The starting design was a 113-residue nanobody modelled against a helical, highly charged surface of an acyl-ACP desaturase from Actinomycetes. All structures and binding changes described here were computed, not measured in the lab.

Target sequence: MDLLPEETLYRQYMEFFELAERRRRWSVFDDIPWDKWQEQSRDESLAQCAETFLGVEMYLPDYVAEGLNVVRESFGQAWFQVNWGYEESKHALALKEFLLRTGQRTDEQVREFEKRVLSRRWTMPFSTPRRMFVYGAIQEKTTWMSYRQQLNRARDLGDPVMAEICRYIARDEAAHADFYRRTLQACLQEDYEGTLKDIAYVVKEFKMPAYDLLPDYDKRLAVMQVIGIDREVFFRDVLMPTLKKVGVSRRDLVRARGQLRRDGQDQGEDA

Starting binder: DVQLVESGGGLVQPGGSLRLSCAASESDISEYAMAWYRQGPGEQRELVAVIYLSGYTDYADSVKGRFTISRDNAKNMVYLLMSNLRPEDTAVYYCNRINNTPWGQGTQVTVSS

Modelled complex:
């Protein structure tokens, strides 16, 4: 597998950096209308979703450390991972502040949740840069969709605080998704068949990061479905549109999955 | 998303100059870094110049000092002024966002005596 030329990856990061600095920076404390939250907006389903996504975000040290290790030899990708990590840390901070400032969780409840989360560790499921890029393109669009659903719920409840938090987070996720999508498009231009096989592999093994590490995940999944975050919406509205946008059809995906099976049978899996 | 049309290519003598244009029709290019690429016969497409939102520019070593990228956001246009052209600058020239697809038709530049 060939990596993209470092020069082009670095220039792509320079664009991301410039856009972030000039157009997307936001302050958790100054840009969120904390003083406008009203008790009538209280909703346990939304609070549980915020807590669940806080838990996913709390594995950020694992995400950054593992991701940097995969792309260490590319300043464009490695520096993107650092900047990405900074932006994701603001997502965690905003969700935690929401739960505490609205009184929907106490300090003790948050500490106990953090203790249960930290008892587990996330590991990167894909060890090559190209597979990591495929994963990023899908995962960032998934979180974008998830925060859009929470935004819709917050608007229906008249919760301007959670609505603005989700709006900013979804905007960041869209920028992350654009970065990975263009990286994936470049990979397809460089090596269409190899990249297609990596797409098929990642799609087959796809799981949201850390989703099965959280305590009480089955209950959390049920609540997310009430908000409109479910597996059918993922496939229809995230996965297939993402693949279509990079020029990969369902037919291409089926063909590549077949090739993966034949390669495993023919090669004997390291016999 | 962005539909881009390259123009301004042609046949020119060594040492001559050309100005390439890139017109965007569906998106506001002020939201992006814009780049010029070129592809010579039997070669891979290579990045030649980039202009960022701030106006900062960067160039491939082979064209530095001879080519100038610029943009006119009000007209939704990107330009490449090529000076001191050499035979090795012969290529199809394309504009796009960095690492984006699809590519336009490009505009042919031919430098020969």
């Amino acid at each position: 597998m060939d990596l993209l030329p470092e020069e082009t990856l670095y220039r792509q990061y320079m664009e991301f950096f410039e856009l972030a600095e000039r157009r997307r920076r936001w302050s958790v404390f100054d840009d969120i209308p904390w003083d406008k939250w009203q008790e009538q907006s209280r909703d346990e389903s939304l609070a549980q979703c915020a807590e669940t996504f806080l838990g996913v975000e709390m594995y950020l040290p694992d995400y950054v450390a593992e991701g940097l290790n995969v792309v260490r030899e590319s300043f464009g990708q490695a520096w993107f991972q650092v900047n990405w990590g900074y932006e994701e840390s603001k997502h965690a901070l905003a969700l935690k502040e929401f739960l505490l400032r609205t009184g929907q969780r106490t300090d003790e409840q948050v500490r106990e949740f953090e203790k249960r989360v930290l008892s587990r560790r996330w590991t990167m499921p894909f060890s090559t840069p190209r597979r990591m890029f495929v994963y990023g393109a899908i995962q960032e669009k998934t979180t974008w969709m998830s925060y859009r659903q929470q935004l819709n719920r917050a608007r229906d409840l008249g919760d301007p605080v959670m609505a603005e938090i989700c709006r900013y987070i979804a905007r960041d996720e869209a920028a992350h998704a654009d970065f990975y999508r263009r990286t994936l498009q470049a990979c397809l231009q460089e090596d269409y068949e190899g990249t297609l096989k990596d797409i098929a592999y990642v799609v087959k093994e796809f799981k949201m990061p850390a989703y099965d590490l959280l305590p009480d995940y089955d209950k959390r999944l049920a609540v997310m479905q009430v908000i409109g975050i479910d597996r059918e919406v993922f496939f229809r509205d995230v996965l297939m549109p993402t693949l279509k946008k990079v020029g990969v059809s369902r037919r291409d995906l089926v063909r590549a999955r077949g090739q993966l099976r034949r390669d495993g049978q023919d090669q004997g899996e390291d016999a | 998303d962005v539909q881009l049309v390259e123009s301004g290519g042609g046949l020119v003598q060594p040492g001559g100059s050309l100005r390439l244009s890139c017109a965007a029709s569906e998106s506001d290019i002020s939201e992006y870094a814009m780049a010029w690429y070129r592809q010579g016969p039997g070669e891979q497409r290579e990045l030649v110049a980039v202009i960022y939102l701030s106006g900062y520019t960067d160039y491939a070593d082979s064209v530095k000092g001879r080519f100038t990228i610029s943009r006119d956001n009000a007209k939704n246009m990107v330009y490449l002024l090529m000076s001191n052209l050499r035979p090795e600058d012969t290529a199809v020239y394309y504009c796009n966002r960095i690492n984006n697809t699809p590519w336009g038709q490009g505009t042919q530049v031919t430098v020969s005596s």

Residues are numbered sequentially along each chain, not by an antibody scheme. In the binder's first recognition loop, CDR1, E31 formed a salt bridge with target R23, and A33 lay against target E15. In CDR2, Y52 rested on target M14 and E15, L53 and S54 hydrogen-bonded to target E18, and D58 paired with target R11. CDR3, from R97 to T101, spanned two stretches of the target, T8 to E15 and D178 to Q189.

## Step 1: A33V

Modelled with the target, the A33V variant seemed a weaker binder than the start and was dropped. In CDR1, valine still touched target E15 but lacked alanine's backbone hydrogen bond to it. Binder Y52, N99 and T101 also lost contacts with target E15, T8 and Q189, respectively. In this setting, the branched side chain may have disturbed the wider fit.

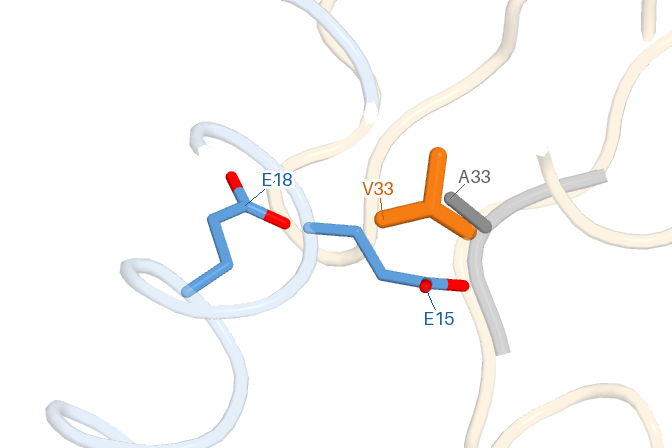
A33V beside target E15 and E18, with the old side chain in gray, the new one in orange and target residues in blue. Here and below, any dashes link polar atoms that lie close in one sampled model; the text goes by what most predictions agree on, which may be fewer bonds.

## Step 2: Y52H+N99R

The Y52H+N99R variant was predicted to bind far worse than the start, which stayed in place. Binder Y52 had covered target M14 and E15, while N99 had hydrogen-bonded to target T8 and Q12 beside R182 and A186. The variant could not be placed reliably. A smaller ring or a long, positive side chain near target R182 could each have hurt.

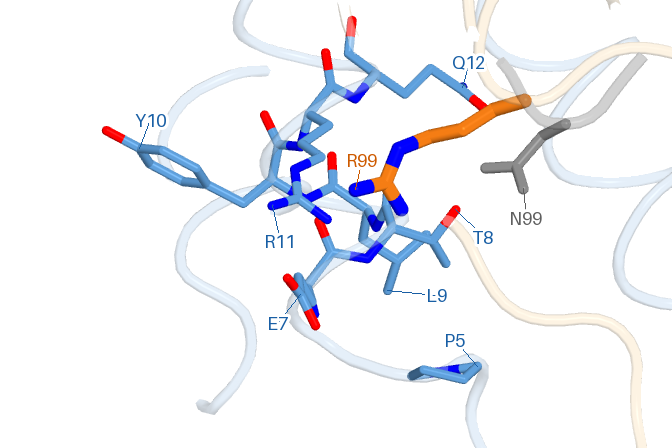
N99R laid onto the earlier design's pose, near target T8, R11 and Q12.

## Step 3: D58Y

With D58Y, the complex was expected to form more readily, and this became the best design so far. The CDR2 position traded its salt bridge with target R11 for packing against E7 and R11. Binder L47 gained contact with target T8, Y56 with target M14, and Y52 with the backbone of target R11, although binder N99 lost its hydrogen bond to T8. An aromatic ring can lie along the long side chains of arginine and glutamate, which may have seated the loop better.

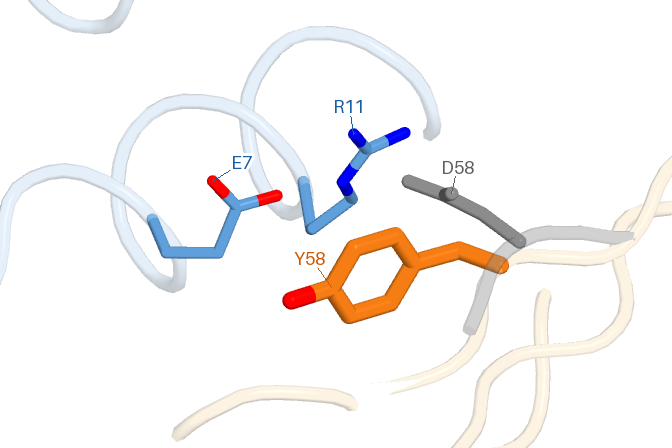
D58Y beside target E7 and R11.

## Step 4: R97Y

The expected effect of R97Y was weaker binding than that of the D58Y design, so arginine stayed. In CDR3, R97 had formed salt bridges with target E15 and D178, despite the positive R181 and R182 nearby. Tyrosine only grazed target R182. A neutral ring presumably could not replace a charge linking two acidic residues.

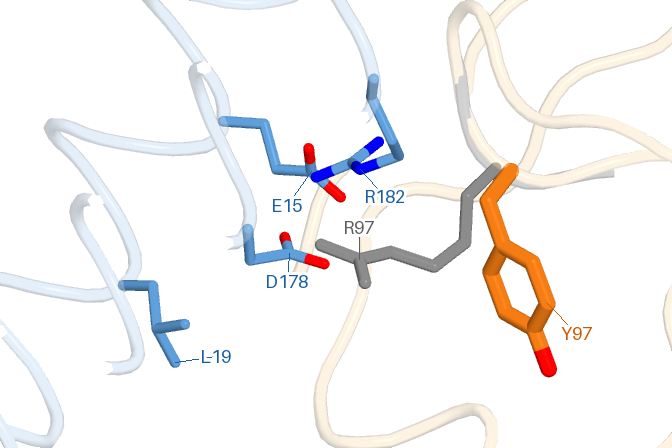
R97Y among target E15, L19, D178 and R182.

## Step 5: Y56S+T101G

The model suggested that Y56S+T101G severely hindered recognition of the target, and neither swap was kept. Y56 in CDR2 had leaned on target M14, and T101 in CDR3 had hydrogen-bonded to target Q185. No dependable pose emerged. Both swaps removed side-chain atoms from the interface, but their costs could not be separated.

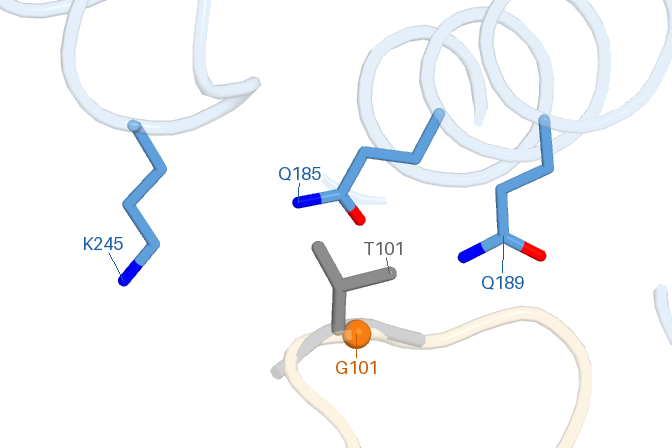
T101G laid onto the earlier design's pose, near target Q185, Q189 and K245.

## Step 6: A33H+N99M

In the modelled complex, A33H+N99M appeared a much weaker binder than the best design so far and was discarded. Binder A33 had sat against target E15, and N99 had hydrogen-bonded to target Q12 while touching R182 and A186. The new arrangement was uncertain. Histidine adds bulk and methionine lacks asparagine's hydrogen-bonding amide, so either might have been responsible.

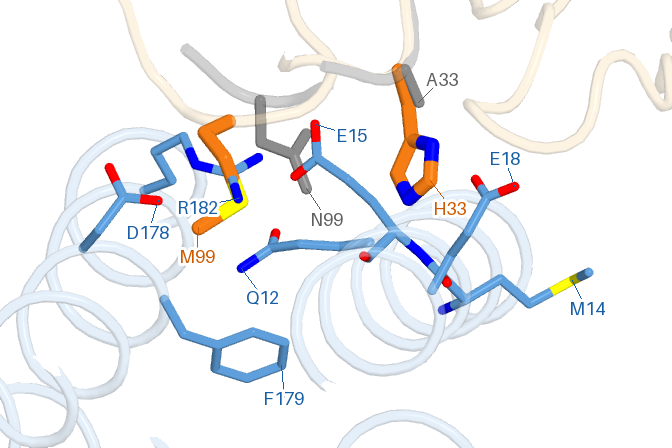
A33H+N99M laid onto the earlier design's pose, near target Q12, E15, E18 and R182.

## Step 7: N99R

The N99R variant was predicted to bind far worse and was rejected. Asparagine had fitted among target Q12, R182 and A186, whereas the arginine variant found no convincing placement. This swap was therefore damaging even without Y52H. Excess length and repulsion from target R182 were both plausible causes.

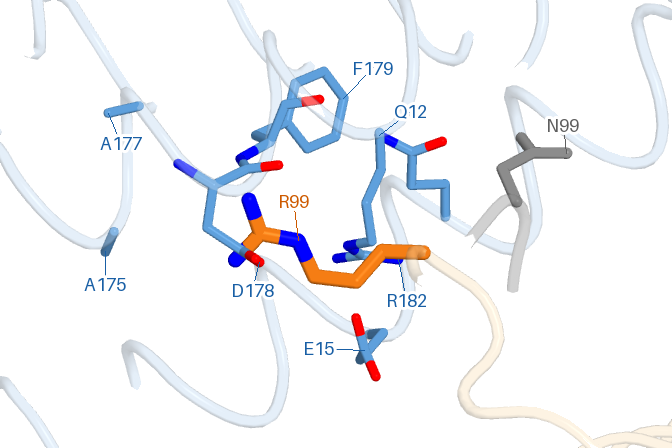
N99R laid onto the earlier design's pose, near target Q12, E15, D178 and R182.

## Step 8: A33V

When the D58Y design underwent A33V, its complex was expected to form more readily, and the swap was carried forward. As in step 1, valine kept contact with target E15 and lost the backbone hydrogen bond. This time no losses appeared elsewhere: binder S30 gained a backbone hydrogen bond to target R23, and Y52 reached target E18. The local contacts did not explain the reversal, but tyrosine at 58 may have seated the binder so that valine fitted.

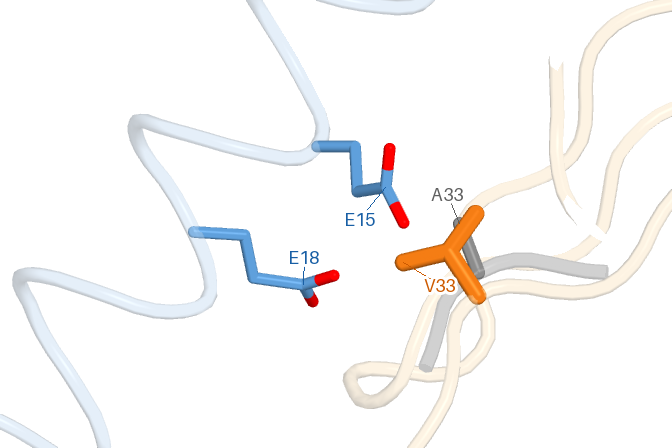
A33V beside target E15 and E18.

## Step 9: Y58F+I98R

The predicted effect of Y58F+I98R was much weaker binding, leaving A33V+D58Y the best design so far. Binder Y58 had lain against target E7 and R11. In CDR3, I98 had packed against target R11 and Q12, with a backbone hydrogen bond to R182. The variant had no trustworthy pose. A positive charge beside target R11 was a reasonable suspect, but loss of the tyrosine hydroxyl could not be excluded.

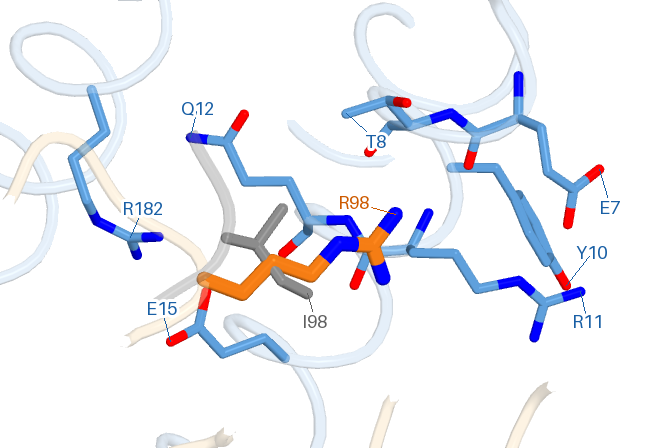
I98R laid onto the earlier design's pose, near target R11, Q12 and R182.

## Step 10: M34L+N100E

The model suggested that M34L+N100E enhanced recognition, and both swaps joined the best design so far. Position 34 in CDR1 made no consistent target contact before or after. In CDR3, glutamate replaced a hydrogen bond to target R181 with a salt bridge, stayed against R182 and hydrogen-bonded to Q185. Binder N99 also gained a backbone hydrogen bond to Q185. These gains may have outweighed the nearby negative charge of target D178, though neither swap was tested alone.

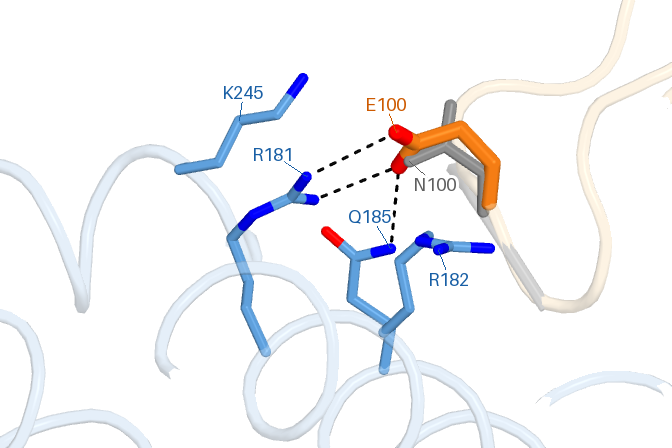
N100E among target R181, R182, Q185 and K245.

## Step 11: Y58T+N99W

Modelled with the target, Y58T+N99W looked a far weaker binder and was set aside. Its position on the target was unresolved. Threonine removed the ring that had covered target E7 and R11, while tryptophan put a large ring where asparagine had bonded to target Q12. Either could have spoiled the fit.

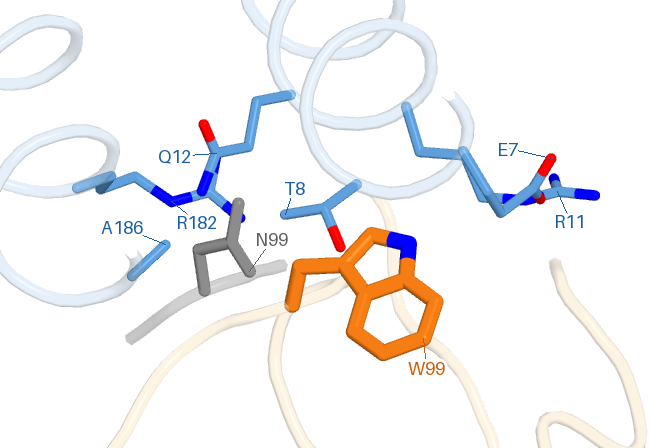
N99W near target T8, Q12, R182 and A186.

## Step 12: N99L

The N99L variant was computed to bind worse, so asparagine remained. Leucine touched target T8, R182 and A186, but the hydrogen bonds to Q12 and Q185 disappeared. Binder D1 also lost a salt bridge with target K245, and T101 its packing against target Q185. Since leucine is close to asparagine in size, the result suggested that the polar amide mattered.

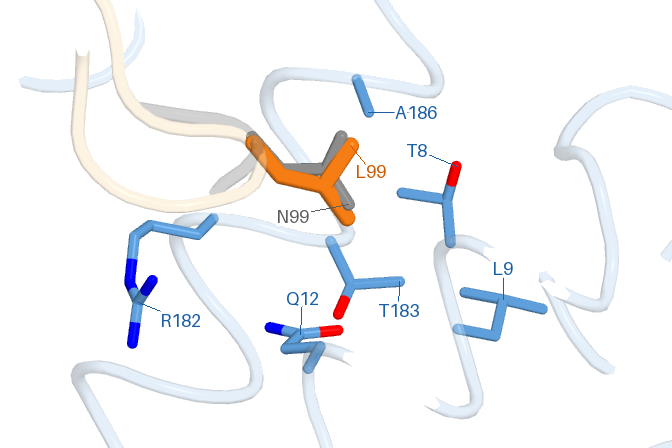
N99L among target T8, Q12, R182 and A186.

## Step 13: S30A

With S30A, the complex was expected to form about as readily, and the best design so far was unchanged. Serine and alanine at this CDR1 position both only brushed target R23, so the hydroxyl probably contributed little.

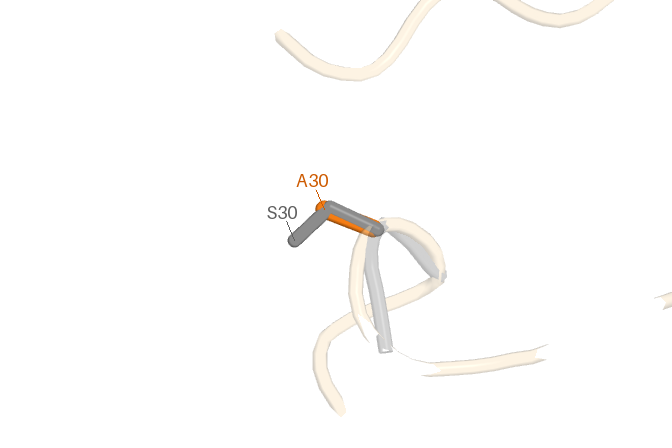
S30A, with no target residue close enough to be drawn.

## Step 14: Y52Q+Y58K

The computed effect of Y52Q+Y58K was far weaker binding, so both CDR2 tyrosines stayed. Y52 had hydrogen-bonded to the backbone of target R11 and covered M14, E15 and E18, while Y58 had covered target E7 and R11. The variant could not be positioned with confidence. Losing both rings probably removed much packing, and lysine may also have repelled target R11.

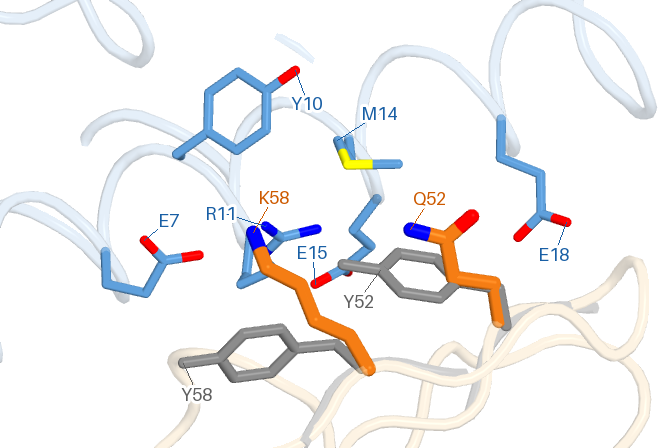
Y52Q+Y58K laid onto the earlier design's pose, near target E7, R11, M14, E15 and E18.

## Step 15: Y58D

The model suggested that Y58D, a return to the starting residue, greatly hindered recognition, and it was not kept. Aspartate restored the salt bridge with target R11 but gave up the ring's packing against E7 and R11. Binder Y56 lost target M14, and R97 lost its salt bridge with target E15 and its packing against R182. As in step 3, the ring seemed to support contacts well beyond its own.

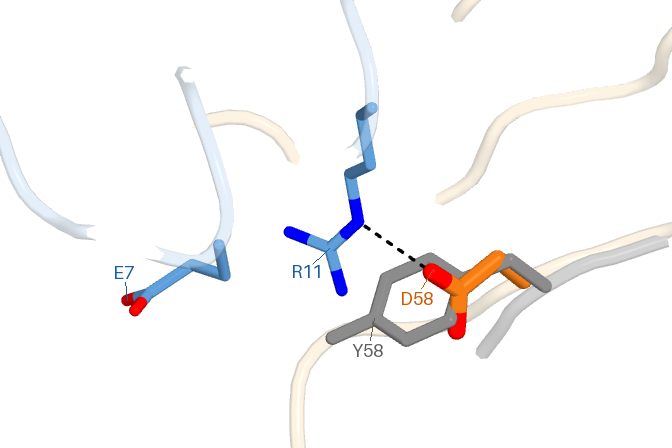
Y58D beside target E7 and R11.

## Step 16: L53V+I98V

In the modelled complex, L53V+I98V seemed a weaker binder and was dropped. In CDR2, L53 had reached target L19, R22 and R23, whereas valine reached only R22, keeping the backbone hydrogen bond to E18. Binder V98 retained isoleucine's contacts and added target T8. Elsewhere, binder V50 met target R11, and N99 lost its backbone bond to target Q185. Shorter reach at 53 was a plausible cause, but it was not isolated.

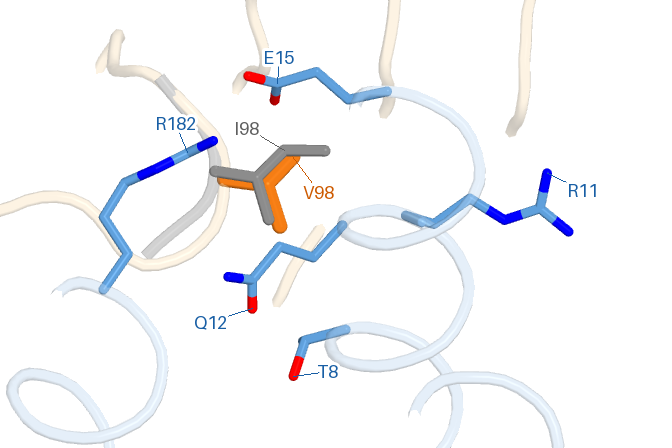
I98V among target T8, R11, Q12, E15 and R182.

## Step 17: Y52L

The Y52L variant was predicted to bind worse, and tyrosine was retained. In CDR2, leucine still touched target E18 but lost M14, E15 and the hydrogen bond to the R11 backbone. Binder R97 also stopped packing against target R182. Hydrophobicity alone apparently could not replace a broad ring tipped with a hydroxyl.

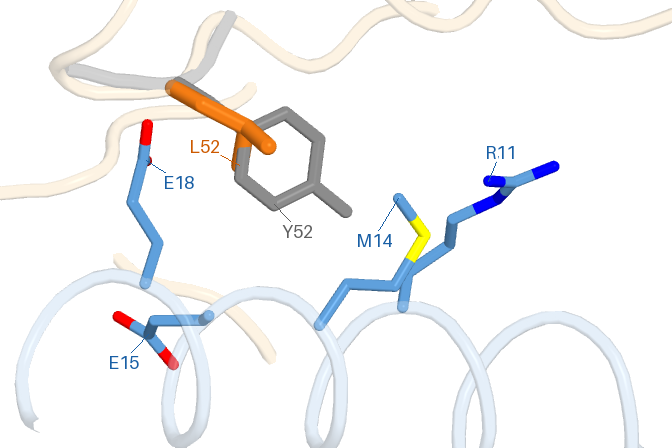
Y52L among target R11, M14, E15 and E18.

## The final design and what the target favors

The overall best design was A33V+M34L+D58Y+N100E. It was predicted to bind far better than the start, with a confidently modelled interface.

Final binder: DVQLVESGGGLVQPGGSLRLSCAASESDISEYVLAWYRQGPGEQRELVAVIYLSGYTYYADSVKGRFTISRDNAKNMVYLLMSNLRPEDTAVYYCNRINETPWGQGTQVTVSS

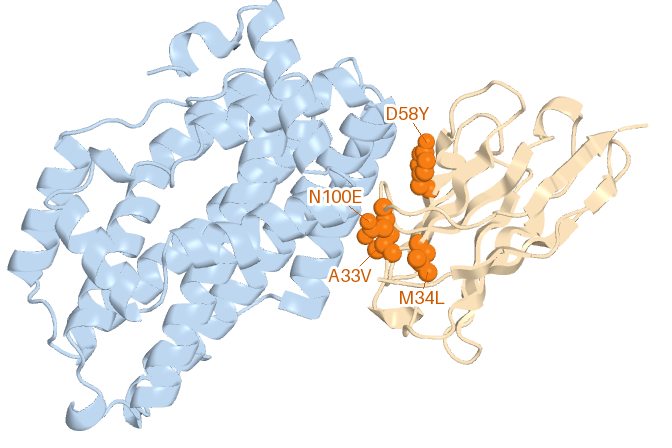
The whole final complex, with the target in pale blue, the binder in pale orange and side chains that differ from the start as orange spheres.

The predictions favored a binder with tyrosines at 52 and 58, laid along the target's helical surface from E7 to E18. At 58, the ring was preferred even over a salt bridge. In CDR3, they favored arginine at 97 to link target E15 and D178, and a compact, polar asparagine at 99 to bond with target Q12. Valine at binder position 33 helped only once tyrosine occupied 58.

Evidence from paired swaps was less direct, but it supported glutamate at binder position 100 facing target R181, along with keeping binder L53, Y56, I98 and T101. Binder position 30 accepted serine or alanine about equally. The predictions argued against giving up the tyrosines at 52 and 58, replacing the charge at 97 with a ring, or putting a long, positive or hydrophobic side chain at 99.